# Minibinder changes against a Mytilus exonuclease domain-containing protein

Target, possibly a single domain of the protein: MNIVDNSDDIEEIPSPSLQPAYQTIEWSTTVNNIFFDIEATGLARNSHITQISATSDKGSINTYVLPKKPITPKAQEITGIKVEGSKMFCHDKEVKSVSIKEALKMLILFLAQYKKNVIIGHNIKSYDLPVLFCALNNCSIMNEFSCSILGFLDTLQLFKSLLPGLTSYSQSNLYNTILNETYDGHDSMEDVVALSRLFHHLAPSTEAKQLSSFSFDSAARRYDHNQKTKLLLPTLTPLTEKKVITLRTANVIAASGMSFSHLRISYARDGRQGIEDVLKEEDVNGKVRVTKSKKIVDAISDFFKSLKPDE

Starting minibinder, 70 residues: SIKDILIEQEDVFDKFLEENEDKIKTEEDAYDFLDANEEKLKKQYGDYYKYFLEAFTEDINDLALAVVNR

Modelled complex:
Amino acid sequence: MNIVDNSDDIEEIPSPSLQPAYQTIEWSTTVNNIFFDIEATGLARNSHITQISATSDKGSINTYVLPKKPITPKAQEITGIKVEGSKMFCHDKEVKSVSIKEALKMLILFLAQYKKNVIIGHNIKSYDLPVLFCALNNCSIMNEFSCSILGFLDTLQLFKSLLPGLTSYSQSNLYNTILNETYDGHDSMEDVVALSRLFHHLAPSTEAKQLSSFSFDSAARRYDHNQKTKLLLPTLTPLTEKKVITLRTANVIAASGMSFSHLRISYARDGRQGIEDVLKEEDVNGKVRVTKSKKIVDAISDFFKSLKPDE
Amino acid sequence: SIKDILIEQEDVFDKFLEENEDKIKTEEDAYDFLDANEEKLKKQYGDYYKYFLEAFTEDINDLALAVVNR
């Protein structure tokens, strides 16, 4: 008959989840270089876009976006963008703005002028792309966006490879160091024009470009995995607030596909050994899921041991 | 652009790791070092520390390993 005593344990303790690797693209002479930058309401990856700027050999777009989140004081200080009522200002001059969905459709139309685009930006892997993908996902237009995108190139990564040993890889410092010039860094549109000039001056080889490039599909898979991690990470707050584990360790637990409930069930089933087994479990590559640390295993086990039976 | 703060914070973090390279001799030492310094890192980054973990998950670990491998 149905002996399902352990069905919840099986269903609730998933196999180790792997962070998808970035995969490069094949550069060709038919690739169009799209120099790209955004501004947003803050540093968080769920920030709302306030400006989209892009330029290519055949045109440019520069669009202000009215956000639905407040602009942080720090973001306003850096970008000069603020909102008062329904009006948007850039450096104290009123600018015309559109909704995020309108702005993204304008970007998609700009990209559709070309068959194969590479979006090139400075530090886009860690900031611009997560923010952009969040906006595309929220507007349900990710598939439409992907139609003309071969991939991305992060110039922070590229320039570190081409010019190792610099003390600063900010775009303004690179521009000054390499071109012996300065540019007006107060505007996203000026940023993309400056990046384009810097990129063309350095004239990177195809091989160098490929090493700093990644496909649309691998970036999207990475974003989806990070979103899943972001959903699980808050469940681990009972452990991080009491300093049972660090936020780094909690992030590894969440990135591997586990929540607080999974740890609780593991302890309820097999005590300390249950915790040890899930933390030491090897992924398909033979890498330990979370940690081999006796200290961390003991800390988590002691936390659950100290809980009242019905917690 | 606003992401320049992230580049500046990466530079500060690299310098912090370099100043402590004598304590980081293996990959496990690097992870232990990051864990031991979490309160310091949280003070440096404030409310955005979770964002930095998302943006720098591989980069934070890779920076620690780069110090080990210098």
């Amino acid at each position: 008959m149905n002996i399902v005593d352990n069905s919840d344990d099986i269903e609730e303790i998933p196999s180790p989840s792997l962070q998808p690797a970035y995969q490069t693209i094949e550069w060709s002479t038919t690739v169009n270089n799209i120099f790209f930058d955004i501004e947003a309401t803050g540093l968080a990856r769920n920030s709302h876009i306030t400006q989209i700027s892009a330029t290519s050999d055949k045109g440019s777009i520069n669009t202000y976006v009215l956000p639905k989140k407040p602009i942080t004081p720090k973001a306003q200080e850096i970008t000069g963008i603020k909102v008062e009522g329904s009006k948007m200002f850039c450096h104290d001059k009123e600018v015309k703005s559109v909704s995020i969905k309108e702005a993204l459709k304008m970007l998609i139309l700009f990209l559709a002028q070309y068959k194969k685009n590479v979006i090139i930006g400075h530090n886009i892997k860690s900031y611009d792309l997560p923010v952009l993908f969040c906006a595309l996902n929220n507007c349900s237009i990710m598939n439409e966006f992907s139609c003309s995108i071969l991939g991305f190139l992060d110039t922070l990564q590229l320039f570190k490879s081409l010019l190792p040993g610099l003390t600063s890889y900010s775009q303004s410092n690179l521009y000054n160091t390499i071109l012996n010039e300065t540019y007006d860094g107060h505007d996203s549109m000026e940023d993309v024009v400056a990046l384009s000039r810097l990129f063309h001056h350095l004239a990177p080889s195809t091989e160098a470009k490929q090493l700093s490039s990644f496909s649309f599909d691998s970036a999207a898979r990475r974003y989806d995995h990070n979103q899943k991690t972001k959903l699980l990470l808050p469940t681990l707050t009972p452990l991080t607030e009491k300093k049972v584990i660090t936020l780094r360790t909690a992030n590894v637990i969440a990135a591997s596909g586990m929540s607080f409930s999974h740890l609780r069930i593991s302890y309820a089933r097999d005590g300390r050994q249950g915790i040890e087994d899930v933390l030491k479990e090897e992924d398909v590559n033979g890498k330990v899921r979370v940690t081999k640390s006796k200290k961390i295993v003991d800390a988590i086990s002691d936390f659950f041991k100290s809980l009242k039976p019905d917690e | 652009s606003i992401k320049d703060i992230l580049i500046e914070q990466e530079d500060v973090f690299d310098k912090f790791l370099e100043e402590n390279e004598d304590k980081i001799k293996t990959e496990e030492d690097a992870y232990d070092f990051l864990d031991a310094n979490e309160e310091k890192l949280k003070k440096q980054y404030g409310d955005y520390y979770k964002y930095f973990l998302e943006a720098f998950t591989e980069d934070i670990n890779d920076l620690a390993l780069a110090v080990v491998n210098r």

The site combined two target regions. Binder helix 1 lay against hydrophobic Leu43, Ile78 and Tyr127 and reached charged Asp37, Asp128 and Lys160. Helix 2 met the target's Thr246, Leu247 and Arg248, while helix 3 touched both regions.

All structures and binding outcomes here were computed, not measured. Each mutant was compared with the parent sequence, meaning the best design up to that point.

## Helices 2 and 3 at target Arg248 and Arg45

The first mutant combined D35F, E54D and E58R. Binder Asp35 had hydrogen-bonded to target Thr246 and Thr249 and formed a salt bridge with Arg248, while Glu54 had touched target Arg45 and Glu58 had paired with target Arg222. The mutant was predicted to be affinity-lowering. The binder shifted, and none of the new residues held a steady contact. Losing acids that faced arginines probably hurt, though no single change could be blamed.

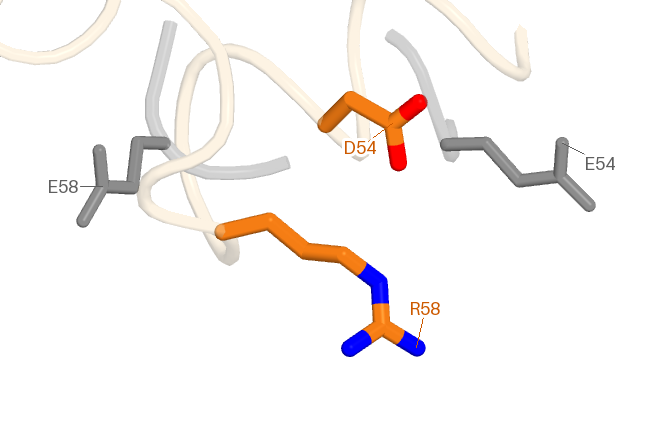
E58R and E54D, with the old binder laid onto the new pose, old side chains in gray and new in orange; target residues, blue in close-ups, were too distant to draw. Only one of the repeated predictions is pictured each time, with dashes for its possible hydrogen bonds; the description keeps to bonds found in a majority of the models.

Y31W, L34A and E54Y replaced two residues resting against target Arg248 and the glutamate at target Arg45. Predicted affinity came out far behind that of the parent sequence. The binder could not be placed reliably, so no contacts could explain the loss.

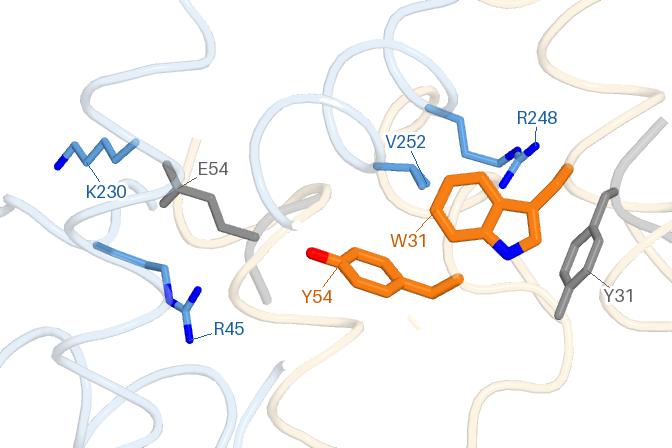
E54Y and Y31W laid onto the earlier pose, with target Arg45, Lys230, Arg248 and Val252.

D35I altered only the aspartate that engaged target Thr246, Arg248 and Thr249. Introduced into the parent sequence, it produced a loss in modelled binding. Ile35 found no steady partner, and binder Leu34 and Glu38 also lost contacts, suggesting that the aspartate's polar bonds had held this stretch of helix in place.

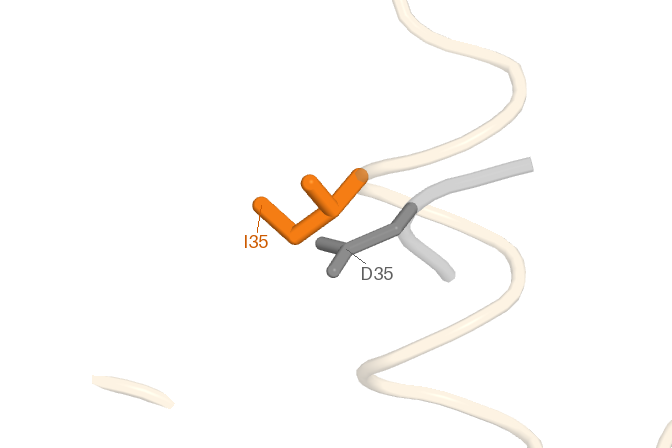
D35I, with the old binder laid onto the new pose.

D35Q exchanged the same aspartate for a polar amide. Set against the parent sequence, its computed binding was inferior. The binder shifted, Gln35 made no lasting contact, and the same neighbors lost contacts. Polarity alone seemed insufficient: the position probably needed aspartate's charge, its short reach or both.

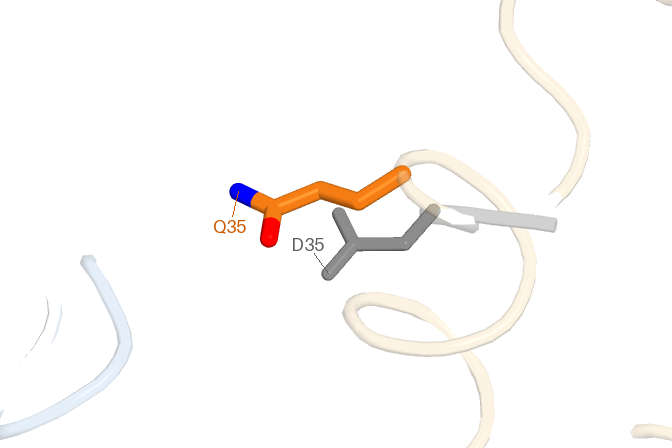
D35Q, with the old binder superimposed on the new pose.

## Helix 3 and its neighbors

F56Q replaced a phenylalanine that had no steady target contact. With this change, the complex was expected to form more readily, and the mutant became the parent sequence. Gln56 made backbone hydrogen bonds with target Tyr22 and Arg222 and lay against Pro130. Binder Leu53, Thr57 and Asn61 gained contacts, although Glu58 lost its salt bridge. Removing the ring may have let helix 3 settle more favorably.

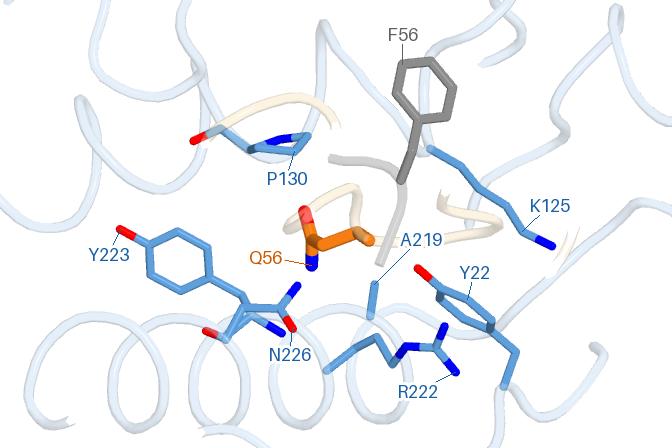
F56Q, with the old binder laid onto the new pose, near target Tyr22, Lys125, Pro130 and Arg222.

D11F, E38H and Y51W came together. Binder Asp11 had hydrogen-bonded to target Ser168 and the Tyr169 backbone, Glu38 to the target backbone at Leu247 and Arg248, and Tyr51 had touched target Ala44. Predicted recognition of the target was far poorer than in the parent sequence. Trp51 additionally reached target Arg45 and Ser126, but Phe11 only grazed target Thr167 and His38 had no stable partner. The added packing probably could not repay the lost hydrogen bonds.

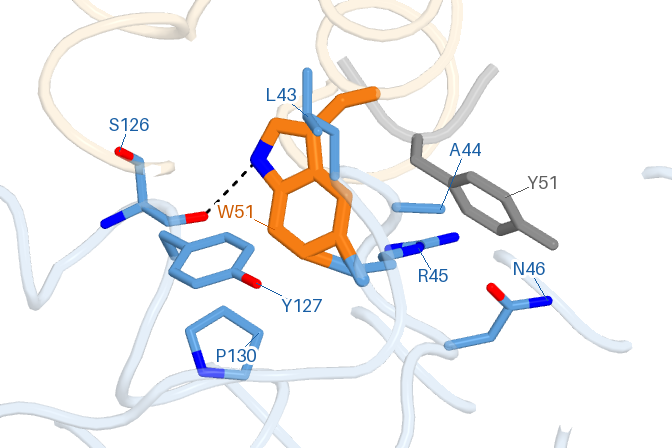
Y51W among target Leu43, Ala44, Arg45, Ser126 and Tyr127.

E39Y and A55V altered two marginal contacts, Glu39 with target Lys243 and Ala55 with target Ser126 and Asn226. The pair was predicted to be strongly affinity-lowering. Tyr39 held no steady contact, Val55 brushed target Arg45 and Ser126, and binder Gln56 lost its bond to target Tyr22. Branched valine might have disturbed helix 3, but the contacts did not explain so large a loss.

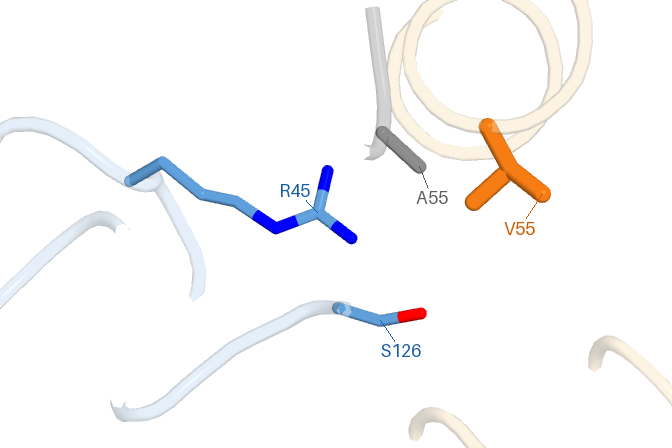
A55V beside target Arg45 and Ser126.

## Helix 2 near target Val288 and Thr291

The next mutant carried Q9M, Y31D and N61T. Binder Gln9 had no steady partner, while Tyr31 and Asn61 both touched target Arg248. Computed affinity came out ahead of the parent sequence, and all three changes were carried forward. Asp31 added a salt bridge with target Arg248 and a hydrogen bond to Thr291, Thr61 kept a hydrogen bond to that arginine, and Met9 stayed unengaged. An acid in this basic region was a plausible cause, though it was not tested alone.

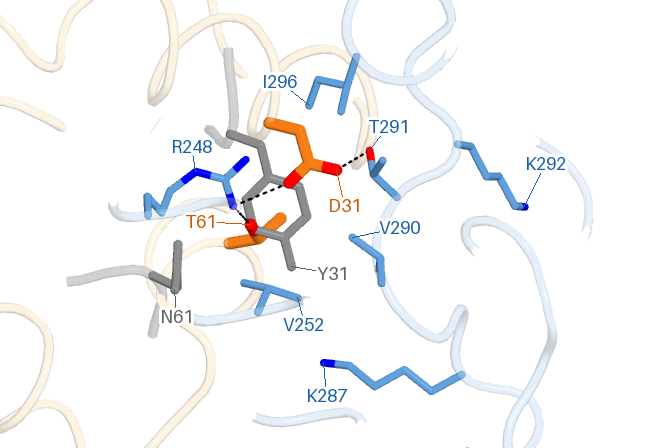
Y31D and N61T with target Arg248, Lys287, Thr291 and Lys292.

I24L and E27D changed a loop residue without steady target contact and a glutamate that grazed target Val288. Together they produced a predicted loss in binding. Neither new residue engaged the target, and binder Asp59 switched its salt bridge from target Lys287 to Arg248. The cause of the loss remained unclear.

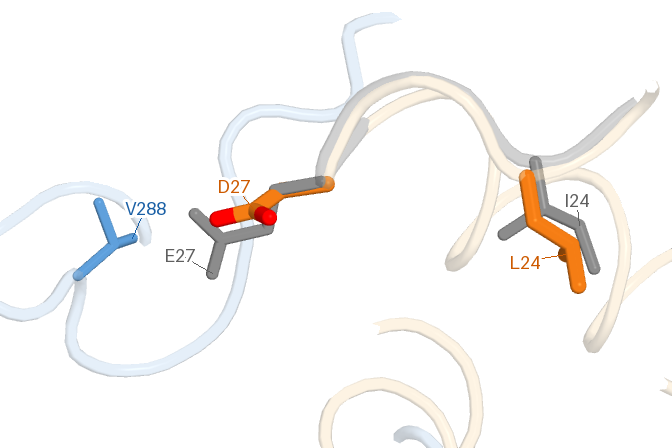
E27D and I24L with target Val288.

## Charged contacts along helices 1 and 2

S1N, E10L and E54K followed. Binder Ser1 had shared a backbone hydrogen bond with target Gly185, Glu10 had paired with target Lys160, and Glu54 had rested against target Arg45. Modelled binding was far inferior to that of the parent sequence. Asn1 added a hydrogen bond to target Asp191, but Leu10 lost the salt bridge and Lys54 kept only its backbone bond. Removing acids beside basic residues was the likely cost.

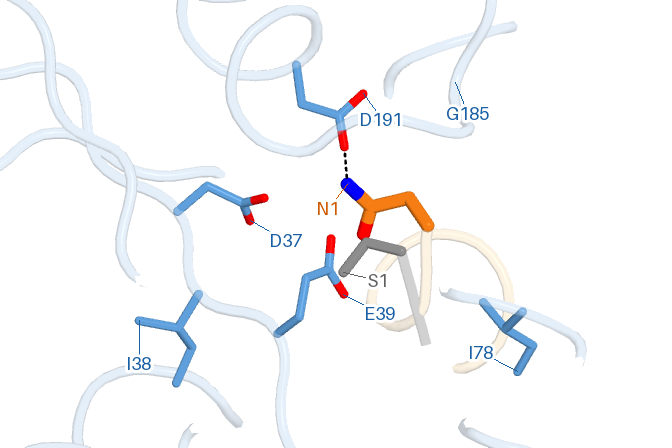
S1N with target Asp37, Glu39, Gly185 and Asp191.

I24L, K42E and Q44E replaced residues that had no steady target contact. With these changes, the complex was expected to form less readily. Only Glu42 reached the target, skimming Leu247, while binder Ile2 and Ile5 lost some packing. No direct explanation emerged; I24L had now appeared in two weaker-ranked mutants, but never alone.

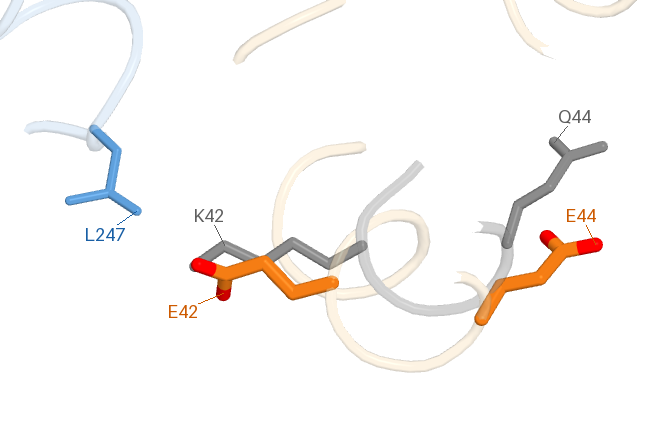
K42E and Q44E with target Leu247.

E10R, D32P and E38H changed the binder's partners for target Lys160, Ser293 and the Leu247–Arg248 backbone, respectively. Computed recognition was far poorer than in the parent sequence. Arg10 put positive charge near target Lys160, Pro32 lost the hydrogen bond, and His38 leaned on target Arg248 without bonding to the backbone. Repulsion, lost bonds and proline's strain on a helix could all have contributed.

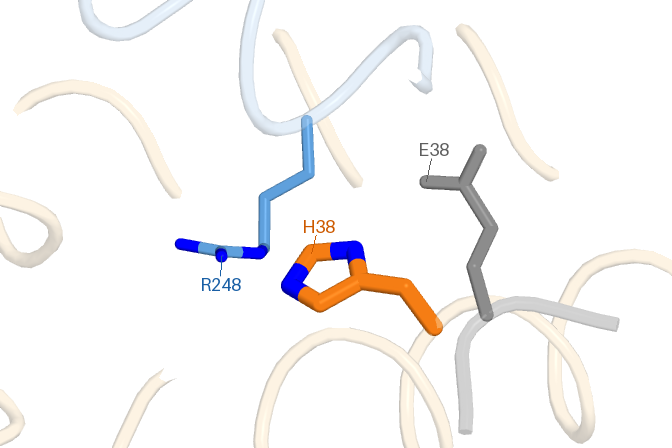
E38H beside target Arg248, with the old binder laid onto the new pose.

E27D returned alongside N37F. Binder Glu27 had only brushed target Val288, and Asn37 had no steady partner. The pair was predicted to be affinity-enhancing and entered the parent sequence. Asp27 formed a salt bridge with target Lys292, and binder Asp14 gained one with target Lys160, while Phe37 stayed unengaged. Because Asp27 had made no such bridge alongside I24L, any benefit from it seemed to depend on context.

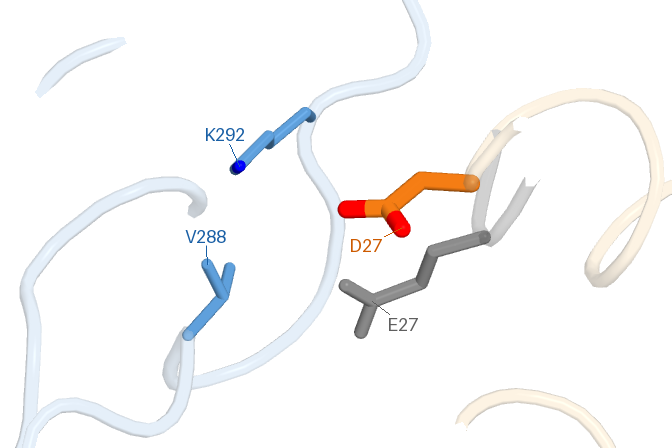
E27D with target Val288 and Lys292.

## Helix 1 at target Tyr169 and Leu43

D11E lengthened the acid that touched target Ser168 and bonded to the Tyr169 backbone. Predicted affinity came out about even, and the parent sequence was retained. Glu11 made the same contacts, suggesting that this target loop accepted either length.

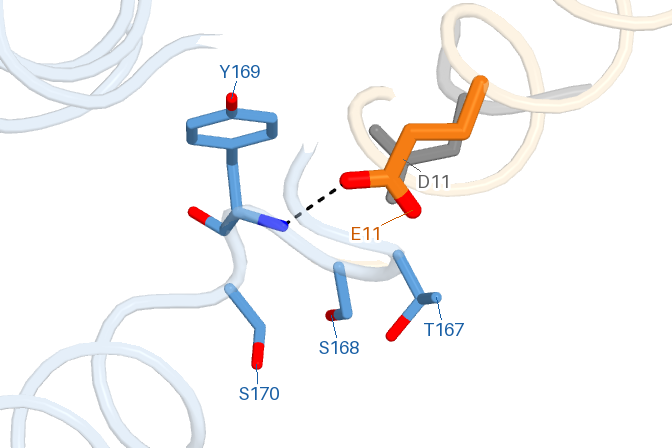
D11E with target Thr167, Ser168, Tyr169 and Ser170.

I2T, D4A and D31W were combined. Binder Ile2 had nestled among target Leu43, Ala75, Ile78 and Tyr127, Asp4 had no steady partner, and Asp31 had paired with target Arg248. They produced no clear net change in modelled binding and were not kept. Thr2 touched only target Leu43 and Ala75, whereas Trp31 lay against target Arg248, Thr291 and Ile296 and hydrogen-bonded to Thr249. The ring's contacts may have offset the lost salt bridge and reduced packing.

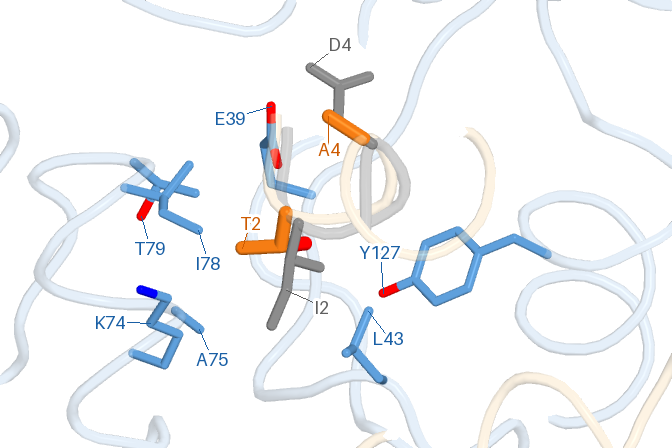
I2T and D4A with target Leu43, Ala75, Ile78 and Tyr127.

## The whole interface

The best design carried Q9M, E27D, Y31D, N37F, F56Q and N61T. It was predicted to bind far better than the starting design, with a confidently modelled interface.

Final sequence: SIKDILIEMEDVFDKFLEENEDKIKTDEDADDFLDAFEEKLKKQYGDYYKYFLEAQTEDITDLALAVVNR

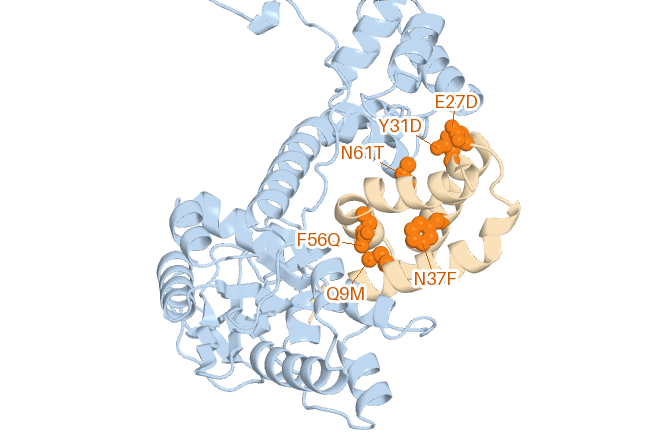
The final complex, with the target pale blue, the binder pale orange and side chains that differ from the start as orange spheres.

The predictions favored a binder that offered acids to the target's basic residues and exposed backbone. The clearest case was binder Asp35 at target Thr246 and Arg248. Combined changes also supported Glu10 at target Lys160, Glu38 at the Leu247–Arg248 backbone and Glu54 at Arg45. Binder position 11 accepted either acid, and position 56 favored glutamine over phenylalanine, with Gln56 ultimately bonding to target Ser126. Position 31 accommodated aspartate or, in combination, tryptophan, while Asp27 looked useful only in context.

On helix 1, binder Ile2, Ile5, Leu6 and Ile7 supplied hydrophobic packing, and Lys3 paired with target Asp37 and Asp128. Of these, only position 2 was varied, and threonine was tolerated there alongside other changes. The predictions disfavored neutral replacements for Asp35 and, less certainly because they came in groups, leucine or arginine at binder position 10, histidine at 38, proline within helix 2, and E39Y together with A55V.